Editing a minibinder against a bacterial mobilization protein

The target is a bacterial mobilization protein.

Target sequence: MKKSEKELRKHFVKTRMNDDEVNQLLKLQQRTTEKDTSSYLRKVALQKPVTIKYRNESADDFLLDMLNLKKELNAIGNNFNQAVHKLHLLDKIPEFRIWVNQYDGLQKVLISKVEEIKLRMNQLYDQWLQK

Starting binder sequence: MSEEERIQDAIDEKELRDLFRRAIETMDALLAREGQTPEDKRELESVIDRARALAERNPKLALLAEAIASILEEVIKAWEAQGQRNAIVEERSQ

Nothing here was measured experimentally; both the structures and the effects on binding are computational predictions.

1. Predicted affinity for R21E: a large decline from the running best, which is the starting design. Arg21, on the binder's first helix, lies against target Tyr125. Glutamate shortens the side chain and reverses its charge, but the variant cannot be placed on the target with confidence, so the cause remains unclear. Arg21 stays.

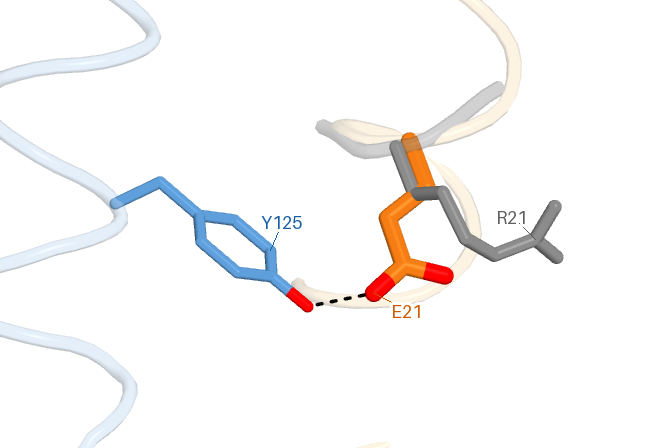
R21E beside target Tyr125, with the old side chain in gray, the new one in orange and the target in blue. These views use one predicted model apiece and draw its polar contacts as dashes; only those that persist from model to model count as bonds in the text.

2. Were the binder to take on A23M, the predicted result would be a large loss of binding. Ala23 in helix 1 only grazes target Met121. There may be too little room for a long methionine, though with no reliable pose for the variant that is a guess. The edit is dropped.

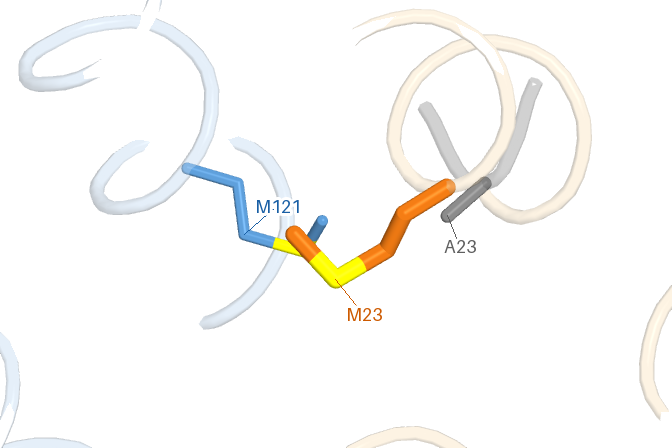
A23M near target Met121, with the variant superimposed on the earlier design's pose.

3. With A67I and Q84Y, both in helix 3, the binder's modelled grip loosens. Ala67 just brushes target Leu63 and Met66, whereas isoleucine presses against both and reaches target Leu67. Tyr84 meets target Val84, as the glutamine does. The added hydrophobic contact does not explain the decline, and neither edit can be blamed alone. Both are discarded.

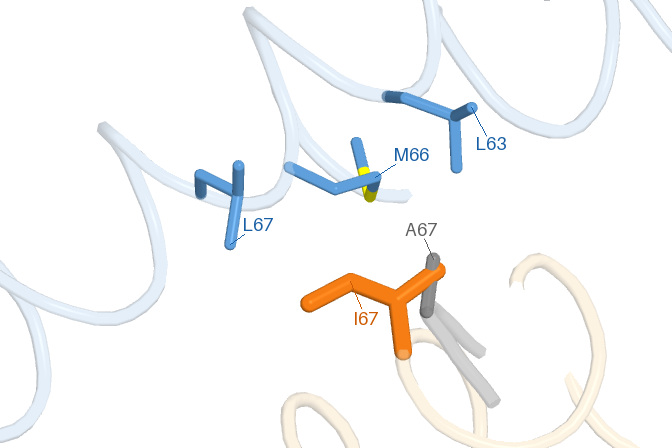
A67I with target Leu63, Met66 and Leu67.

4. Computed against the running best, V75L comes out about flat for binding. Valine and leucine at this helix 3 position both rest on target Val114. The spot seems to accept either aliphatic side chain, with no new partner for the extra carbon. Val75 is retained.

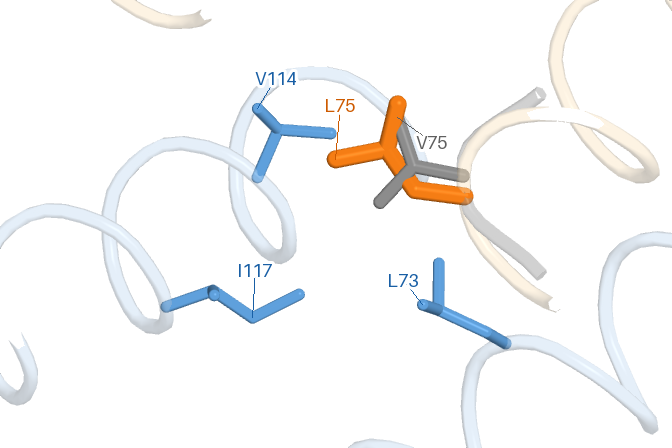
V75L with target Leu73, Val114 and Ile117.

5. If R85Y is engineered into this binder, the target is predicted to find it a much tighter partner. Arg85 in helix 3 lies along target Trp99 and Tyr103. Tyrosine keeps Tyr103 and trades Trp99 for target Phe80, Ala83 and Leu87. This largely nonpolar patch probably suits a rigid aromatic ring better than a flexible, charged chain. Nearby, binder Arg92 gains target Phe96, while binder Gln82 loses a backbone hydrogen bond with Tyr103. The R85Y variant becomes the running best.

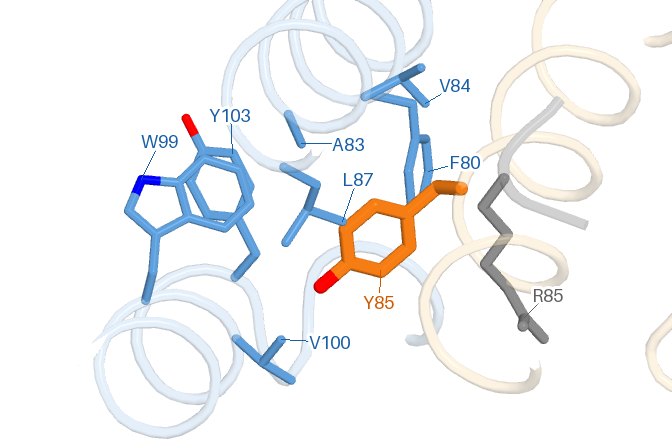
R85Y among target Phe80, Ala83, Leu87, Trp99 and Tyr103.

6. Predicted affinity for E13L: a decline from the running best. Glu13 in helix 1 hardly reaches target Trp128, while leucine contacts both that ring and target Phe62. However, the binder also sits differently on the target, so the local gain may come at the expense of the overall fit. Glu13 stays.

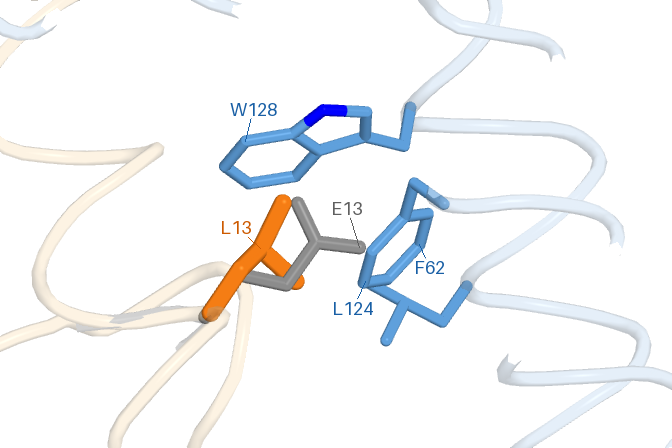
E13L with target Phe62, Leu124 and Trp128, the old binder overlaid on the new pose.

7. Were the binder to take on F20W and A81T, a large loss of binding would be expected. Phe20 in helix 1 nestles among target Phe62, Met121, Leu124, Tyr125 and Trp128. Tryptophan loses Trp128 despite its size, which suggests a poorer match in shape. In helix 3, Thr81 meets target Phe80 and Asn81 in place of Gly77. Either edit could be responsible, and neither is kept.

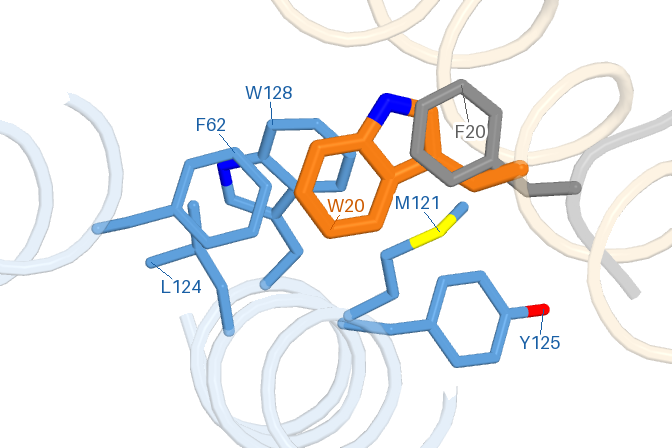
F20W among target Phe62, Met121, Leu124, Tyr125 and Trp128.

8. The modelled grip of the variant carrying A81R and Q82V loosens. In helix 3, Arg81 keeps alanine's contact with target Gly77 and adds Asn81. Binder Gln82 touches target Phe80 and Leu110 and hydrogen-bonds to Gln107, but valine retains only Phe80. Valine may be too short, and its branching is less favorable in a helix, although this step does not separate the edits. The running best is unchanged.

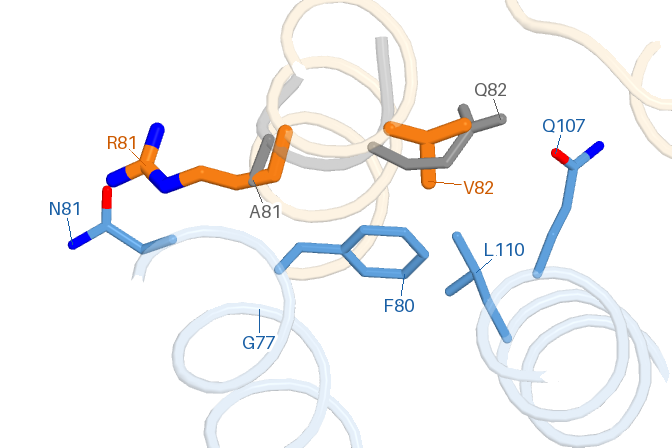
Q82V and A81R with target Gly77, Phe80, Asn81, Gln107 and Leu110.

9. Computed against the running best, R21E with W79I is negative for binding. Trp79 in helix 3 spans target Leu110, Ile111 and Val114, whereas isoleucine only skims Leu110, plausibly leaving that hydrophobic surface poorly covered. The hydrogen bond from binder Gln82 to target Gln107 also goes. Glu21 here touches and hydrogen-bonds to target Tyr125, so step 1 cannot simply mean that glutamate is unable to sit there. Both edits are left behind.

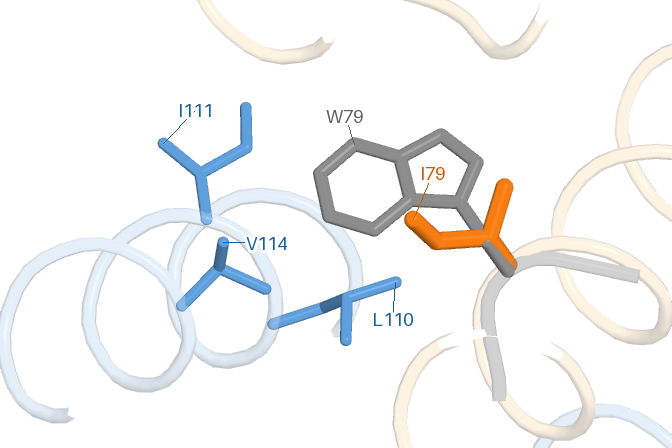
W79I with target Leu110, Ile111 and Val114.

10. If E74D is engineered into helix 3, the target is expected to find the binder a looser partner. Both acids contact target Lys70 and Leu73, and aspartate even adds a salt bridge to Lys70. Binder Ala81 loses touch with target Gly77, but the contacts offer no clear explanation. A new salt bridge does not guarantee a gain, and Glu74 stays.

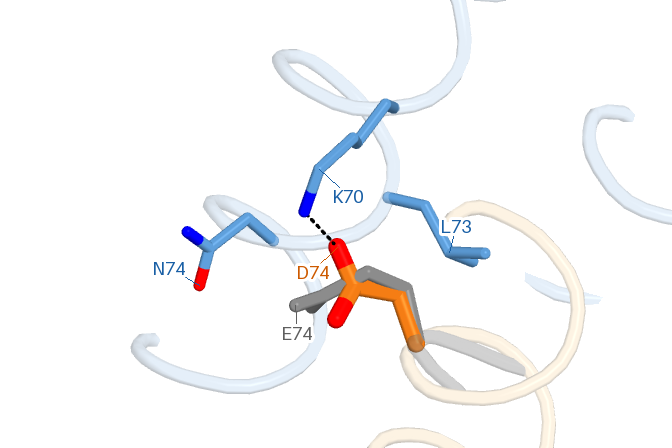
E74D with target Lys70, Leu73 and Asn74, the old binder overlaid on the new pose.

11. Predicted affinity for I71L: a decline from the running best. Ile71 in helix 3 fits among target Met66, Leu69, Lys70, Leu73 and Ile117. Leucine has the same size but branches farther from the backbone, and it loses Leu73. The site appears to select for shape as well as hydrophobicity, and isoleucine is kept.

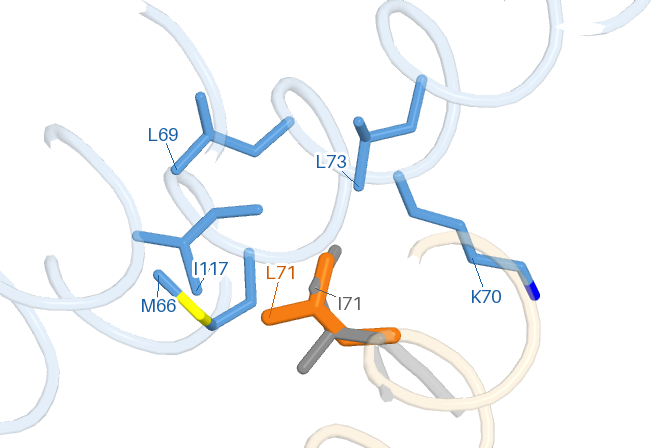
I71L among target Met66, Leu69, Lys70, Leu73 and Ile117.

12. Were the binder to take on I88W, the computed result would be a loss of binding. Ile88, late in helix 3, sits against target Val84, Leu87 and His88. Tryptophan keeps these, reaches target Phe96 and hydrogen-bonds to His88. Those additions do not account for the outcome; perhaps the bulky ring is awkward to accommodate. The edit is dropped.

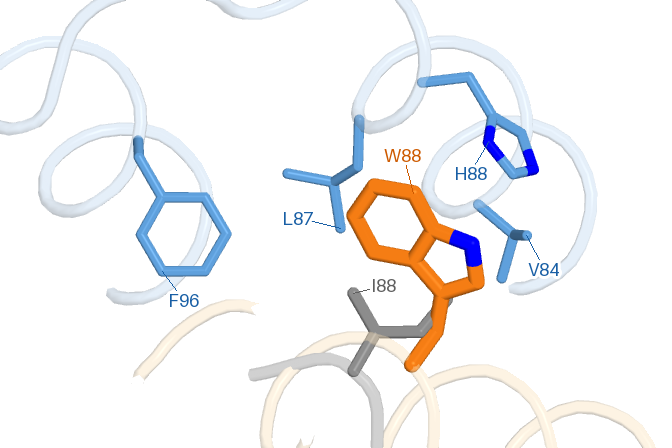
I88W with target Val84, Leu87, His88 and Phe96.

13. The predicted grip of the R92K variant neither tightens nor loosens appreciably. Near the end of helix 3, Arg92 hydrogen-bonds to the backbone of target Leu87 and Leu90 and leans on Phe96. Lysine preserves the Leu87 bond and the Phe96 contact, suggesting that either long, positively charged donor will serve. Arg92 is carried forward.

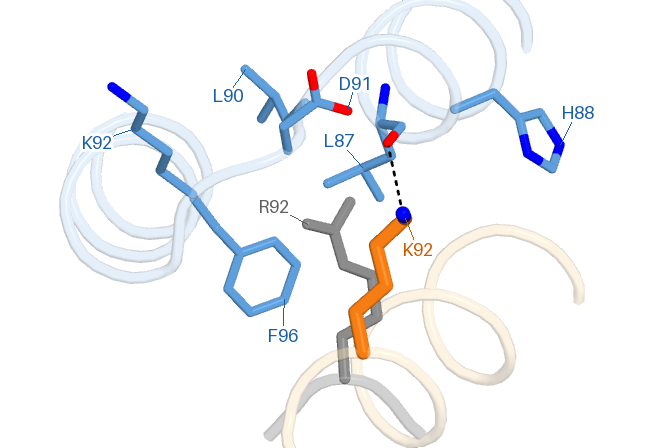
R92K with target Leu87, His88, Leu90, Asp91 and Phe96.

14. Computed against the running best, A81R with Y85H is strongly negative for binding. Arg81 stays against target Gly77. His85 keeps target Phe80 and Tyr103, adds Val84 and hydrogen-bonds to Asn81, but gives up Ala83 and Leu87. Binder Ile88 also comes away from target Leu87 and His88. The smaller, more polar ring may suit this patch less well, though A81R, also present in step 8, could contribute. Neither edit is adopted.

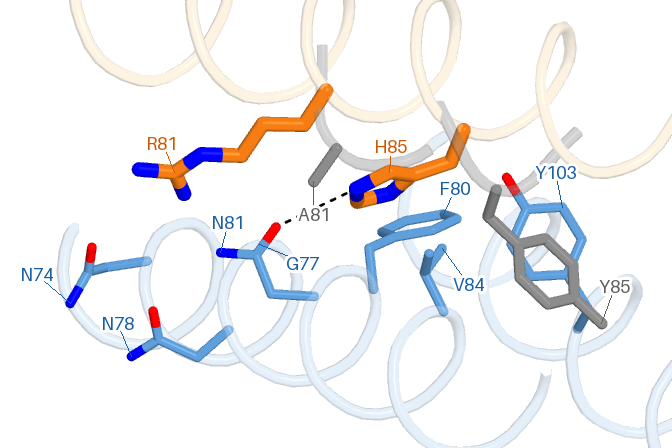
Y85H and A81R with target Gly77, Phe80, Asn81, Val84 and Tyr103.

15. If L31I and Q82W are engineered into this binder, the target is predicted to find it a tighter partner. In helix 1, Ile31 keeps leucine's contacts with target Val114, Glu115 and Lys118 but releases Ile111. In helix 3, Trp82 lies against target Phe80 and Gln107, giving up glutamine's hydrogen bond and its contact with Leu110. Binder Ala78 now meets Leu110, binder Tyr85 reaches target Trp99, and binder loop residue Glu34 forms a backbone hydrogen bond with Gln107. The benefit may come from this wider settling, and neither edit can take sole credit. Both join the running best.

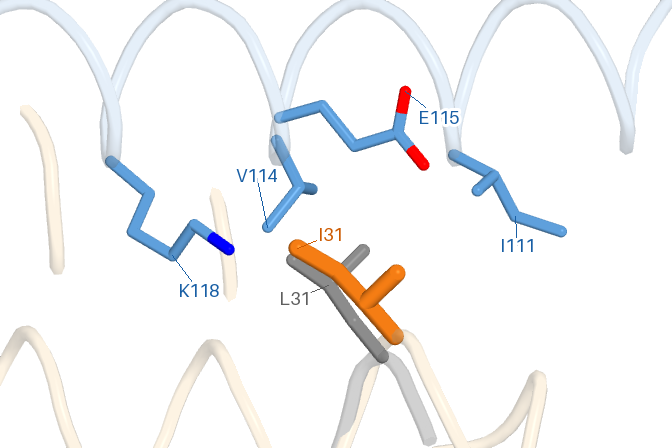
L31I with target Ile111, Val114, Glu115 and Lys118.

16. Predicted affinity for R17M: no real departure from the running best. Arg17 in helix 1 rests on target Tyr125 and Trp128. Methionine does likewise and adds target Leu129, while binder Phe20 loses Tyr125. A long side chain across these rings seems to be enough, charged or not. Arg17 stays.

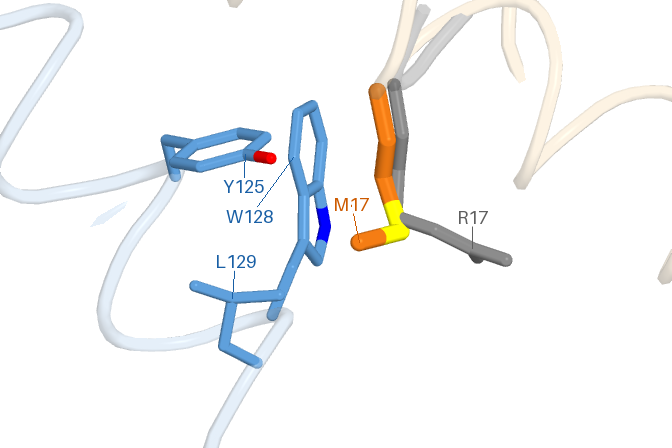
R17M with target Tyr125, Trp128 and Leu129.

17. Were the binder to take on F20T and I71W, the predicted result would be a large loss of binding. The small, polar Thr20 keeps target Met121 and Tyr125 but abandons Phe62, Leu124 and Trp128. Trp71 exchanges target Lys70 and Leu73 for Arg120 and Met121, and hydrogen-bonds to the Met66 backbone. Extra bulk on helix 3 apparently cannot replace the ring removed from helix 1, and may do harm itself. Both edits are discarded.

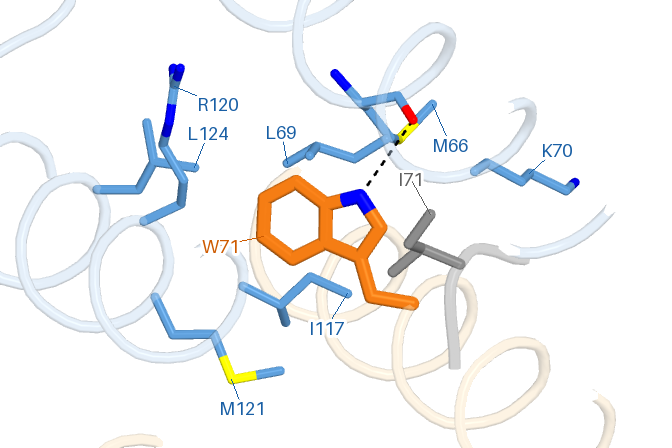
I71W among target Met66, Leu69, Lys70, Ile117, Arg120 and Met121.

18. With E13L and R17M together, the modelled grip loosens sharply. Glu13 has no steady partner, but Leu13 meets target Val84, Trp99 and Tyr103, while position 17 moves from target Tyr125 and Trp128 to Phe80. The binder has docked differently, with helix 1 on the patch that Tyr85 otherwise occupies. Since E13L also alters the pose in step 6 and R17M alone is about neutral, the added leucine may encourage competing arrangements. Neither edit is kept.

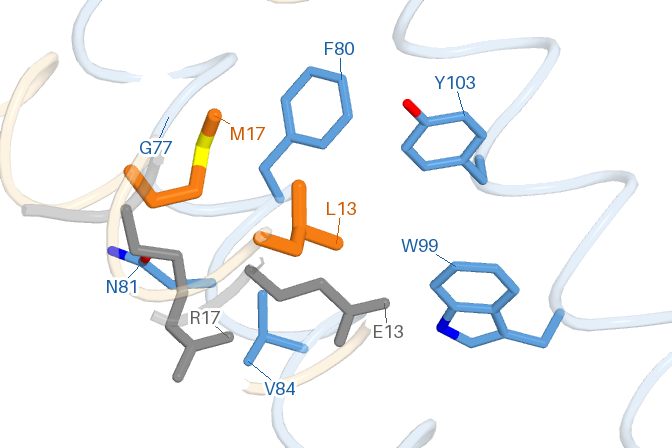
R17M and E13L with target Phe80, Val84, Trp99 and Tyr103, the old binder overlaid on the new pose.

The overall best is the design from step 15, which carries L31I, Q82W and R85Y and is predicted to bind far better than the start.

Final binder sequence: MSEEERIQDAIDEKELRDLFRRAIETMDALIAREGQTPEDKRELESVIDRARALAERNPKLALLAEAIASILEEVIKAWEAWGQYNAIVEERSQ

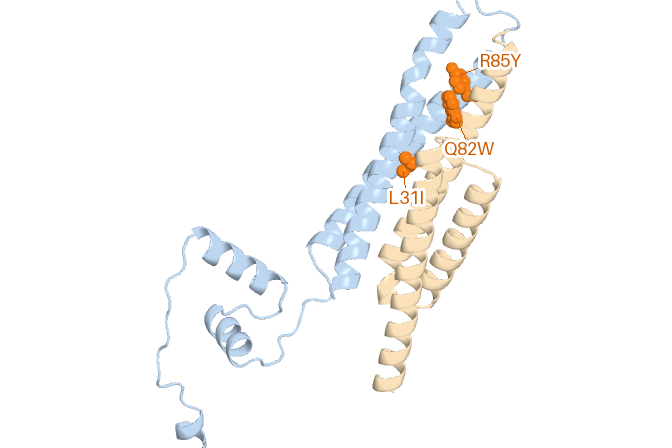
The final complex, with the target in pale blue, the binder in pale orange and side chains that differ from the start as orange spheres.

The predictions favor a binder that covers this target's long, largely hydrophobic helical face with closely fitting side chains. On binder helix 1, that means phenylalanine at 20, between target Phe62, Met121 and Trp128, with a long side chain at 17. Binder Ile24, Met27 and Ile31 continue the surface, and Asp28 forms a salt bridge to target Lys118, though positions 24, 27 and 28 are untested.

On helix 3, the clearest predicted gain is tyrosine at 85, facing target Phe80, Leu87 and Tyr103. The favored binder also has isoleucine at 71 and 88, glutamate at 74, valine or leucine at 75, and arginine or lysine at 92 to reach the target backbone. Support for binder Trp79, a small residue at 81, and Trp82 alongside Ile31 comes only from paired edits, as does the preference for Phe20.

The predictions argue against glutamate at binder position 21, methionine at 23, tryptophan at 88 and a leucine at 13 that changes the docking. They also caution against chasing contacts for their own sake: several variants add a hydrogen bond, a salt bridge or hydrophobic contact and are still predicted to bind less well.